# A nanobody against Replication factor A protein 3, side chain by side chain

Our starting design was a nanobody that laid its CDR2, its CDR3 and part of its framework across a helix and neighbouring loops of Replication factor A protein 3 from Polyporaceae.

The target: MADHRSPRVNKALMANYPGQTVRLIAKLITFKDNIAIVEASDGGELEVRLLTDFNHASTYLEVIGQVVDERTIKMAQYVNLGDDVDMKLADQMVQIWHDARFTGVF

The starting nanobody: ELQLVESGGGLVQAGGSLTVSCAASGRGFSLNPLGWSRQAPGKERELVAVISSGGSALYADTVKGRFTISRDNAKNTLYLQMNSLKPEDTAMYYCAAVNPETYLFEYWGQGTQVTVSG

A model of the two together, with the target as the first chain:
């Protein structure tokens, strides 16, 4: 059985993955009532529907979740990335992940 | 635990060439995508080149055709050959490796200074 790796995306790429699980690097902007507004690596804002037991998040996190629509992810998991992430470099890594020359690298 | 140490920087005249190197120690060198970034005084850090574990490379448009990234997995060493250097290439050059869990460049060296005069 081949393991499936979830696509790495930014805001612009969300529309390509309806219903699929993706991974997204995000800066937390606001959080209230299990809904977060985040800024993706390309600067696009989107809504993250959080887990009910969401504890502490650093300023930057990786969201792993299902695309609800082009502006909304239902979070299944997250990874705290700390308070100092270079989002321009993160976005370049998203672009590289989708580059055919780098298929299978990640 | 992956440790990266750059060397080979220096002063070079415009039009000249220089190779910078990055020695790696610790786990995971041969499995990780590696890259070079640079930061000039007062400017944001810029990704210069990335190389996959299998040797495929991408370059920033500002250096394409002039710079070549390569890796020697047997020696745990990453290289950047810089030709046709311009004063705007003056920067601190940093070796970096991708954290495979986050897919971000999270392992960095201390940098090596390249100064292009003329």
């Amino acid at each position: 059985m081949a393991d499936h790796r979830s696509p790495r995306v930014n805001k612009a790429l969300m529309a390509n993955y309806p219903g699929q699980t993706v991974r997204l690097i995000a800066k937390l902007i606001t959080f209230k009532d299990n809904i977060a507004i985040v800024e993706a690596s390309d600067g696009g804002e989107l809504e993250v529907r959080l887990l009910t037991d969401f504890n502490h998040a650093s300023t930057y996190l990786e969201v792993i979740g299902q695309v609800v629509d082009e502006r909304t992810i239902k979070m299944a998991q997250y990874v705290n990335l700390g308070d100092d992430v270079d989002m321009k470099l993160a976005d370049q890594m998203v672009q590289i992940w989708h580059d055919a020359r780098f298929t299978g690298v990640f | 635990e992956l440790q990266l140490v750059e060397s080979g920087g220096g002063l070079v005249q415009a039009g000249g060439s220089l190779t910078v190197s990055c020695a790696a120690s610790g786990r995971g060198f041969s499995l990780n995508p590696l890259g070079w970034s640079r930061q000039a005084p007062g400017k944001e850090r810029e990704l210069v080149a990335v190389i996959s574990s299998g040797g495929s490379a991408l370059y920033a448009d500002t250096v394409k055709g002039r710079f070549t990234i390569s890796r020697d997995n047997a020696k745990n060493t990453l290289y950047l050959q810089m030709n046709s250097l311009k004063p705007e290439d003056t920067a601190m050059y940093y070796c970096a490796a991708v954290n495979p869990e986050t897919y971000l460049f999270e392992y960095w060296g201390q940098g090596t200074q390249v100064t292009v005069s003329g």

Numbering runs sequentially along each chain, without an antibody scheme. The binder's CDR2 covered target I96, F102 and V105, its CDR3 reached target R8, M93, W97 and F106, and its framework rested on target L89. All structures and binding effects here were computed with a model, not measured.

## 1. I51->V

We begin in CDR2, where binder I51 only grazed target F102. The predicted change in binding was essentially none, so the starting design remained our reference, the design to beat. The mutant could not be placed reliably, but the lost methyl group probably contributed little.

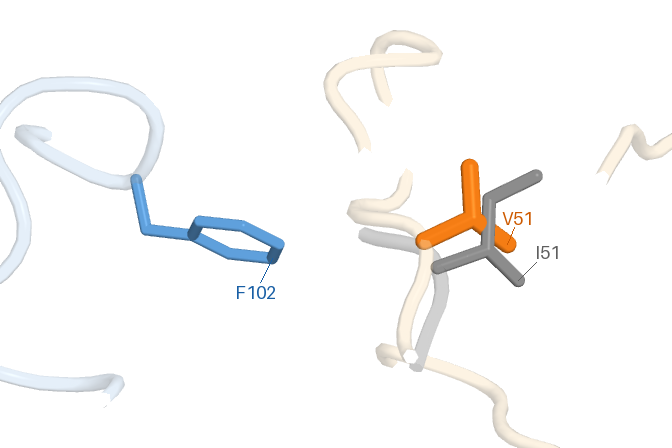
I51->V beside target F102, with the old side chain gray, the new one orange and target residues blue. Each close-up shows one of several predicted models, with close polar atoms joined by dashes; some don't hold up in repeat predictions, and the text doesn't count them.

## 2. S52->Y and E106->W

Binder S52 lay against target F102 and V105, while binder E106 had no steady partner. Under these mutations, predicted affinity moved downward. No dependable structure emerged. Tyrosine may have crowded the target loop, though either mutation could be responsible.

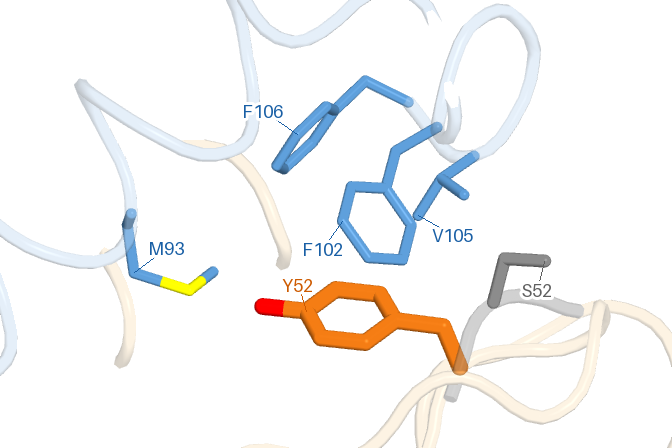
S52->Y with target M93, F102, V105 and F106.

## 3. V98->F

In CDR3, binder V98 sat against target M93 and F106. The mutant was predicted to bind less favorably than the reference. Its contacts were uncertain, but a phenyl ring plausibly needed more room than valine had occupied.

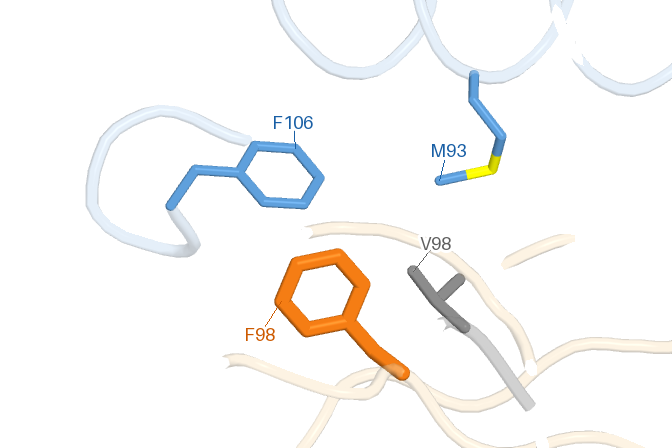
V98->F beside target M93 and F106.

## 4. V50->S and E101->Q

Binder V50 touched target I96 and F102, whereas binder E101 made no consistent contact. Predicted affinity after both mutations was reduced. Without a trustworthy pose, we can only suspect that serine suited the greasy patch poorly, and the lost charge may also have mattered.

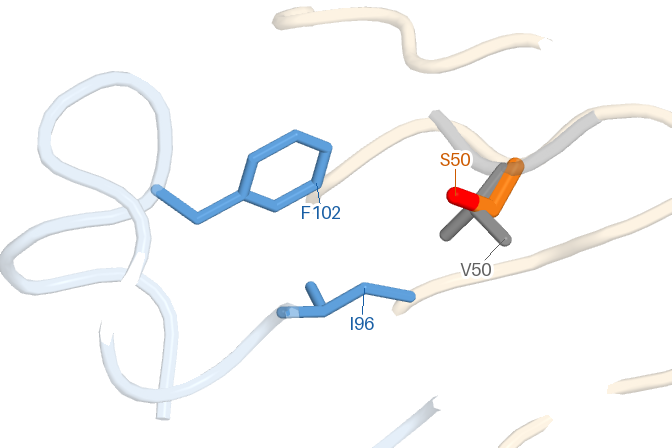
V50->S, laid onto the earlier design's pose, with target I96 and F102.

## 5. S56->L

Binder S56 formed a hydrogen bond to the backbone of target R101. After the mutation, computed affinity was lower. The geometry was unresolved, but leucine has no hydroxyl, so losing that bond is a reasonable explanation.

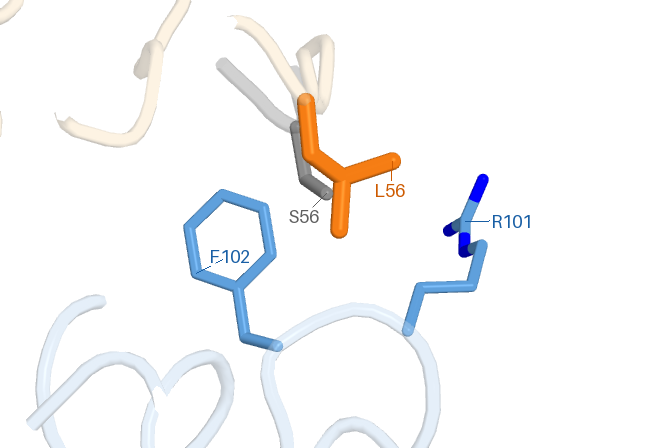
S56->L beside target R101 and F102.

## 6. A57->Y and Y103->L

Binder A57 brushed target R101 and F102. Binder Y103 hydrogen-bonded to target R5 and leaned on target R8, W97 and F106. The predicted change in binding was an increase, and this mutant became the reference.

Binder Y57 remained peripheral. Binder L103 gave up target R5, kept the other partners and added target M93. Leucine may have fitted this hydrophobic hollow better, although the two mutations were never separated.

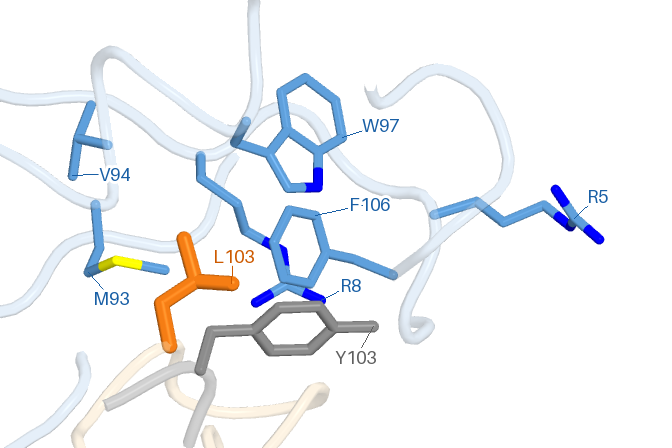
Y103->L among target R5, R8, M93, W97 and F106.

## 7. P33->N and P100->D

Binder P33, in CDR1, touched target F106, and the backbone of binder P100, in CDR3, hydrogen-bonded to target R8. With both prolines replaced, modelled affinity moved upward, and both mutations joined the reference.

The new residues kept the same contacts. Elsewhere, binder E44 lost a salt bridge to target K88, and binder T102 eased off target L81. These contacts do not explain the gain.

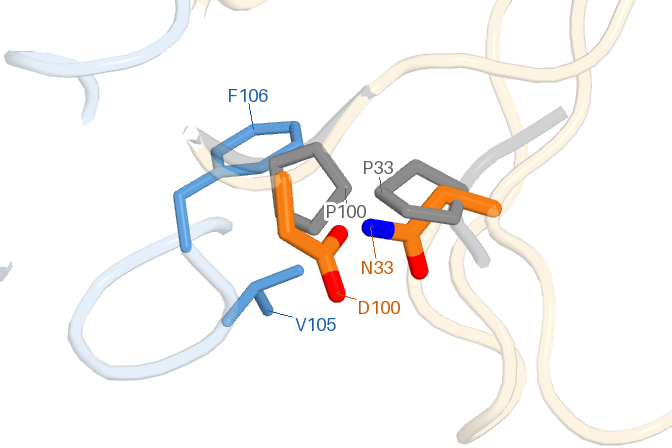
P33->N and P100->D with target V105 and F106.

## 8. V50->G and L58->Y

Binder V50 met target M93, I96 and F102, while binder L58 spanned target I96, D99, R101 and F102. In simulations of the complex, this mutant was predicted to bind far less favorably than the reference.

Binder G50 had no steady contact. Binder Y58 hydrogen-bonded to target Q92 but left target D99 and R101, and the CDR3 backbone bonds to target R8 rearranged. Together, the mutations probably disrupted a close hydrophobic fit that the new bond could not replace.

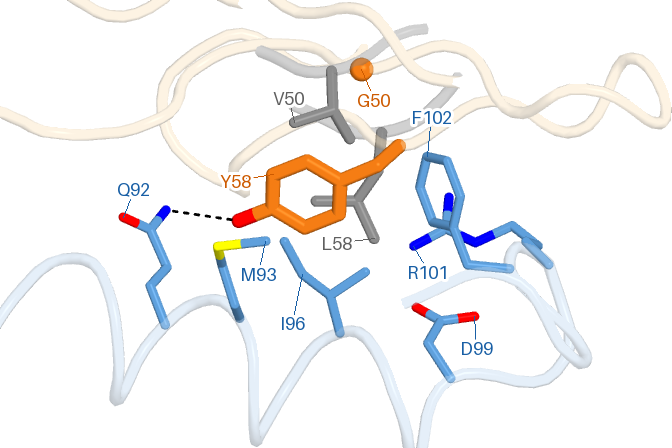
V50->G and L58->Y with target Q92, M93, I96, D99, R101 and F102.

## 9. N33->Y

Binder N33 rested on target F106. Predicted affinity after the mutation was reduced.

Binder Y33 reached target F102 and V105 as well. However, binder V98 lost target F106, and binder L47 and D100 lost backbone hydrogen bonds to target Q92 and R8, respectively. The ring may have gained its contacts by shifting the rest of the interface.

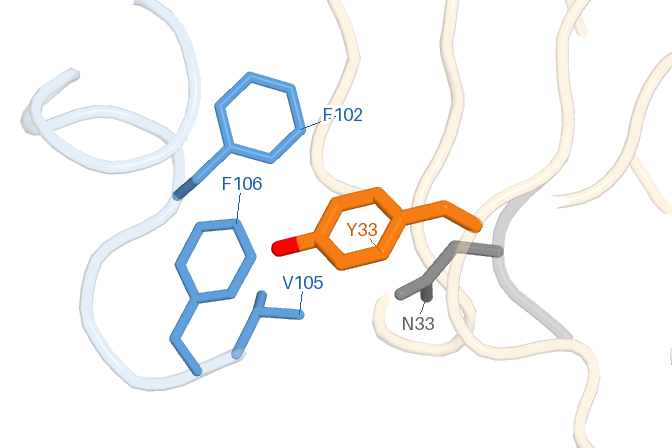
N33->Y against target F102, V105 and F106.

## 10. D100->P and F105->A

Binder D100 held target R8 through its backbone, and binder F105 covered L89 and M93 on the target helix. After these mutations, expected affinity was far lower, and no reliable pose emerged. Earlier designs had accommodated this proline, so I suspect the missing ring, but the pair cannot settle that.

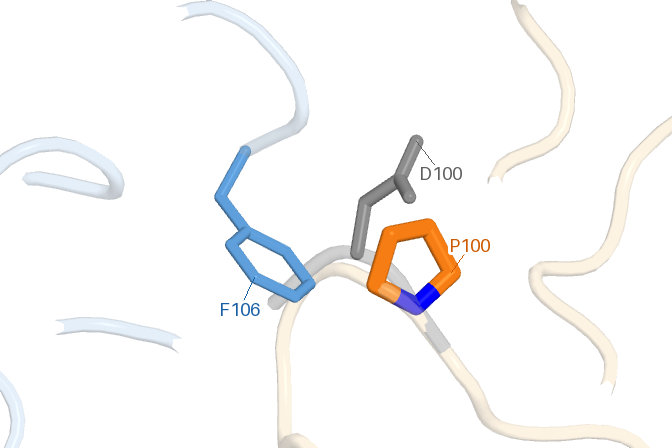
D100->P near target F106.

## 11. F105->W

Here binder F105, the partner of target L89 and M93, changed alone. The predicted change in binding was a large decrease. The new contacts were uncertain, but tryptophan is also aromatic, which suggests that size and shape mattered here.

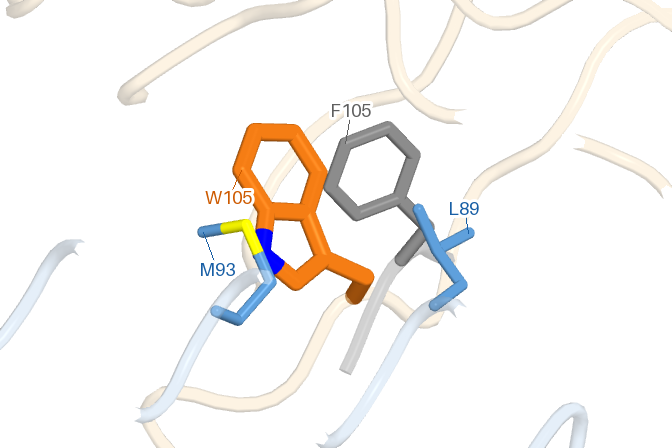
F105->W, laid onto the earlier design's pose, with target L89 and M93.

## 12. L58->Q and F105->V

Binder L58 lay across target I96, D99, R101 and F102, and binder F105 across target L89 and M93. Under this pair, computed affinity moved sharply downward. The complex could not be placed with confidence. A polar amide at one site and a shorter side chain at the other may have weakened both hydrophobic patches.

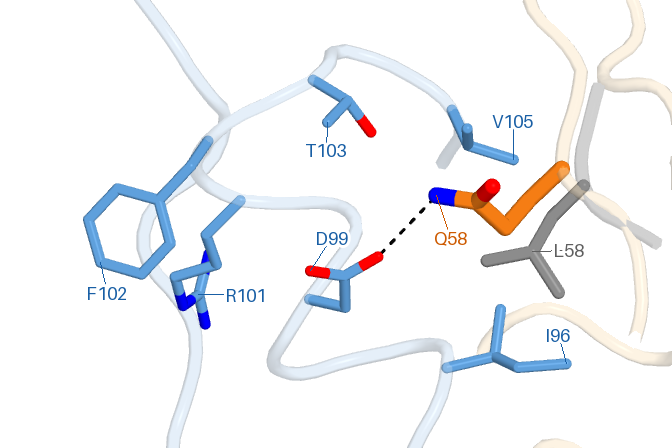
L58->Q with target I96, D99, R101 and F102.

## 13. E101->P

In the reference, binder E101 made a salt bridge with target R23 and a backbone hydrogen bond to target R8. The mutant was predicted to bind far less favorably, with no dependable pose. Proline removes the charge and restricts the backbone, so it could have disturbed both interactions.

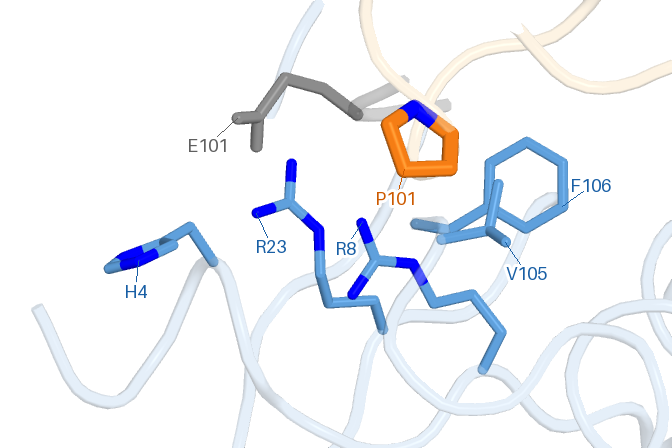
E101->P, laid onto the earlier design's pose, with target H4, R8 and R23.

## 14. T102->H

Binder T102 only skimmed I25, E62 and L81 on the target's strands. Predicted affinity after the mutation was improved, making this the new reference.

Binder H102 hydrogen-bonded to target E62 and settled against target V79 and L81. Binder L104 traded target V85 for I25, and binder S56 regained its bond to target R101. Histidine's longer reach and polar ring probably suited this partly acidic, partly greasy surface.

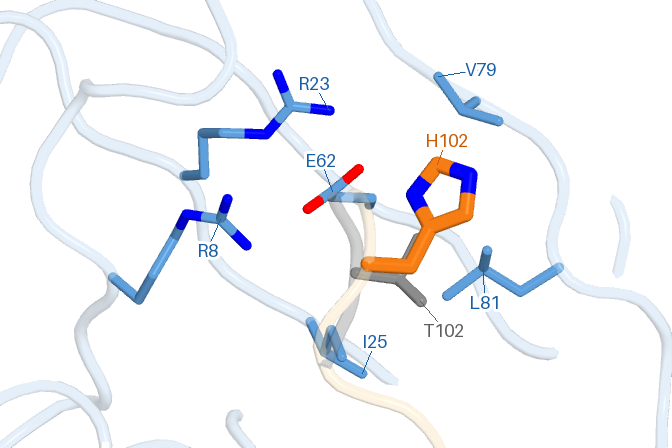
T102->H among target I25, E62, V79 and L81.

## 15. S52->I and E101->D

Binder S52 touched target V105, and binder E101 engaged target R8 and R23. After both mutations, modelled affinity was far lower, and the pose was uncertain. Aspartate kept the charge but may have fallen short of target R23. Isoleucine may equally have crowded the serine's site.

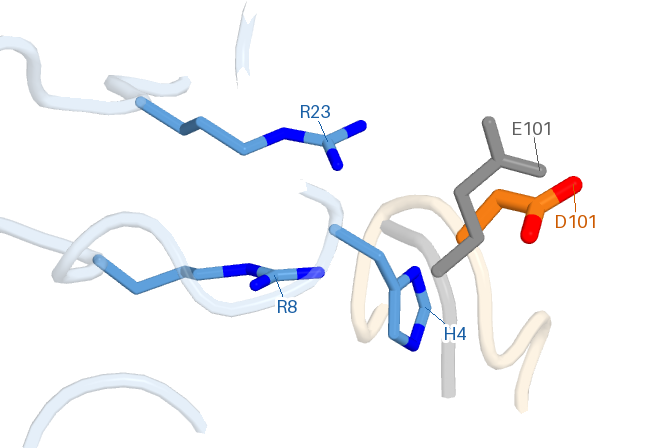
E101->D with target H4, R8 and R23.

## 16. D100->S

Binder D100 touched target F106 and bonded to target R8 through its backbone. The predicted change in binding was negligible, so the reference stayed.

Serine kept both contacts, while binder E46 gained a salt bridge to target K88 and binder L104 lost target A90. The aspartate's charge therefore seemed dispensable, as we might expect for a bond made through the backbone.

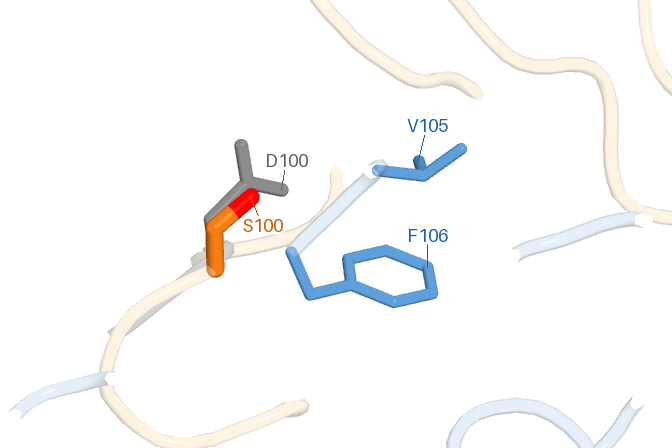
D100->S beside target V105 and F106.

## What this target wants from a binder

The best design overall was mutant 14, carrying P33->N, A57->Y, P100->D, T102->H and Y103->L. Its predicted binding was far better than the starting design's, with moderate confidence in the interface.

Its sequence: ELQLVESGGGLVQAGGSLTVSCAASGRGFSLNNLGWSRQAPGKERELVAVISSGGSYLYADTVKGRFTISRDNAKNTLYLQMNSLKPEDTAMYYCAAVNDEHLLFEYWGQGTQVTVSG

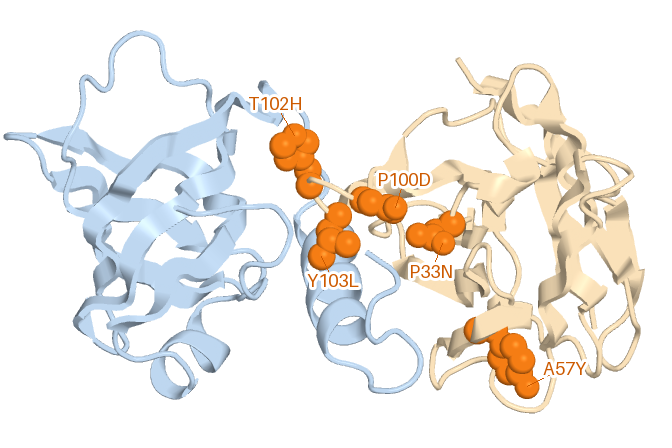
The final complex, with the target pale blue, the binder pale orange and side chains that differ from the start as orange spheres.

The predictions favored a closely fitted hydrophobic center: binder V50 and L58 over target I96 and F102, binder V98 and L103 around target M93 and F106, and binder F105 on target L89 and M93.

Around it, they favored specific polar partners: binder S56 for the backbone of target R101, binder E101 for target R23, and binder H102 for target E62. The CDR3 backbone held target R8, and either aspartate or serine served at binder position 100.

Single mutations argued against extra bulk at binder positions 33, 56, 98 and 105, and against proline at 101. Less directly, paired mutations argued against shrinking binder positions 50 or 105, enlarging 52, or replacing the leucine at 58 or the glutamate at 101.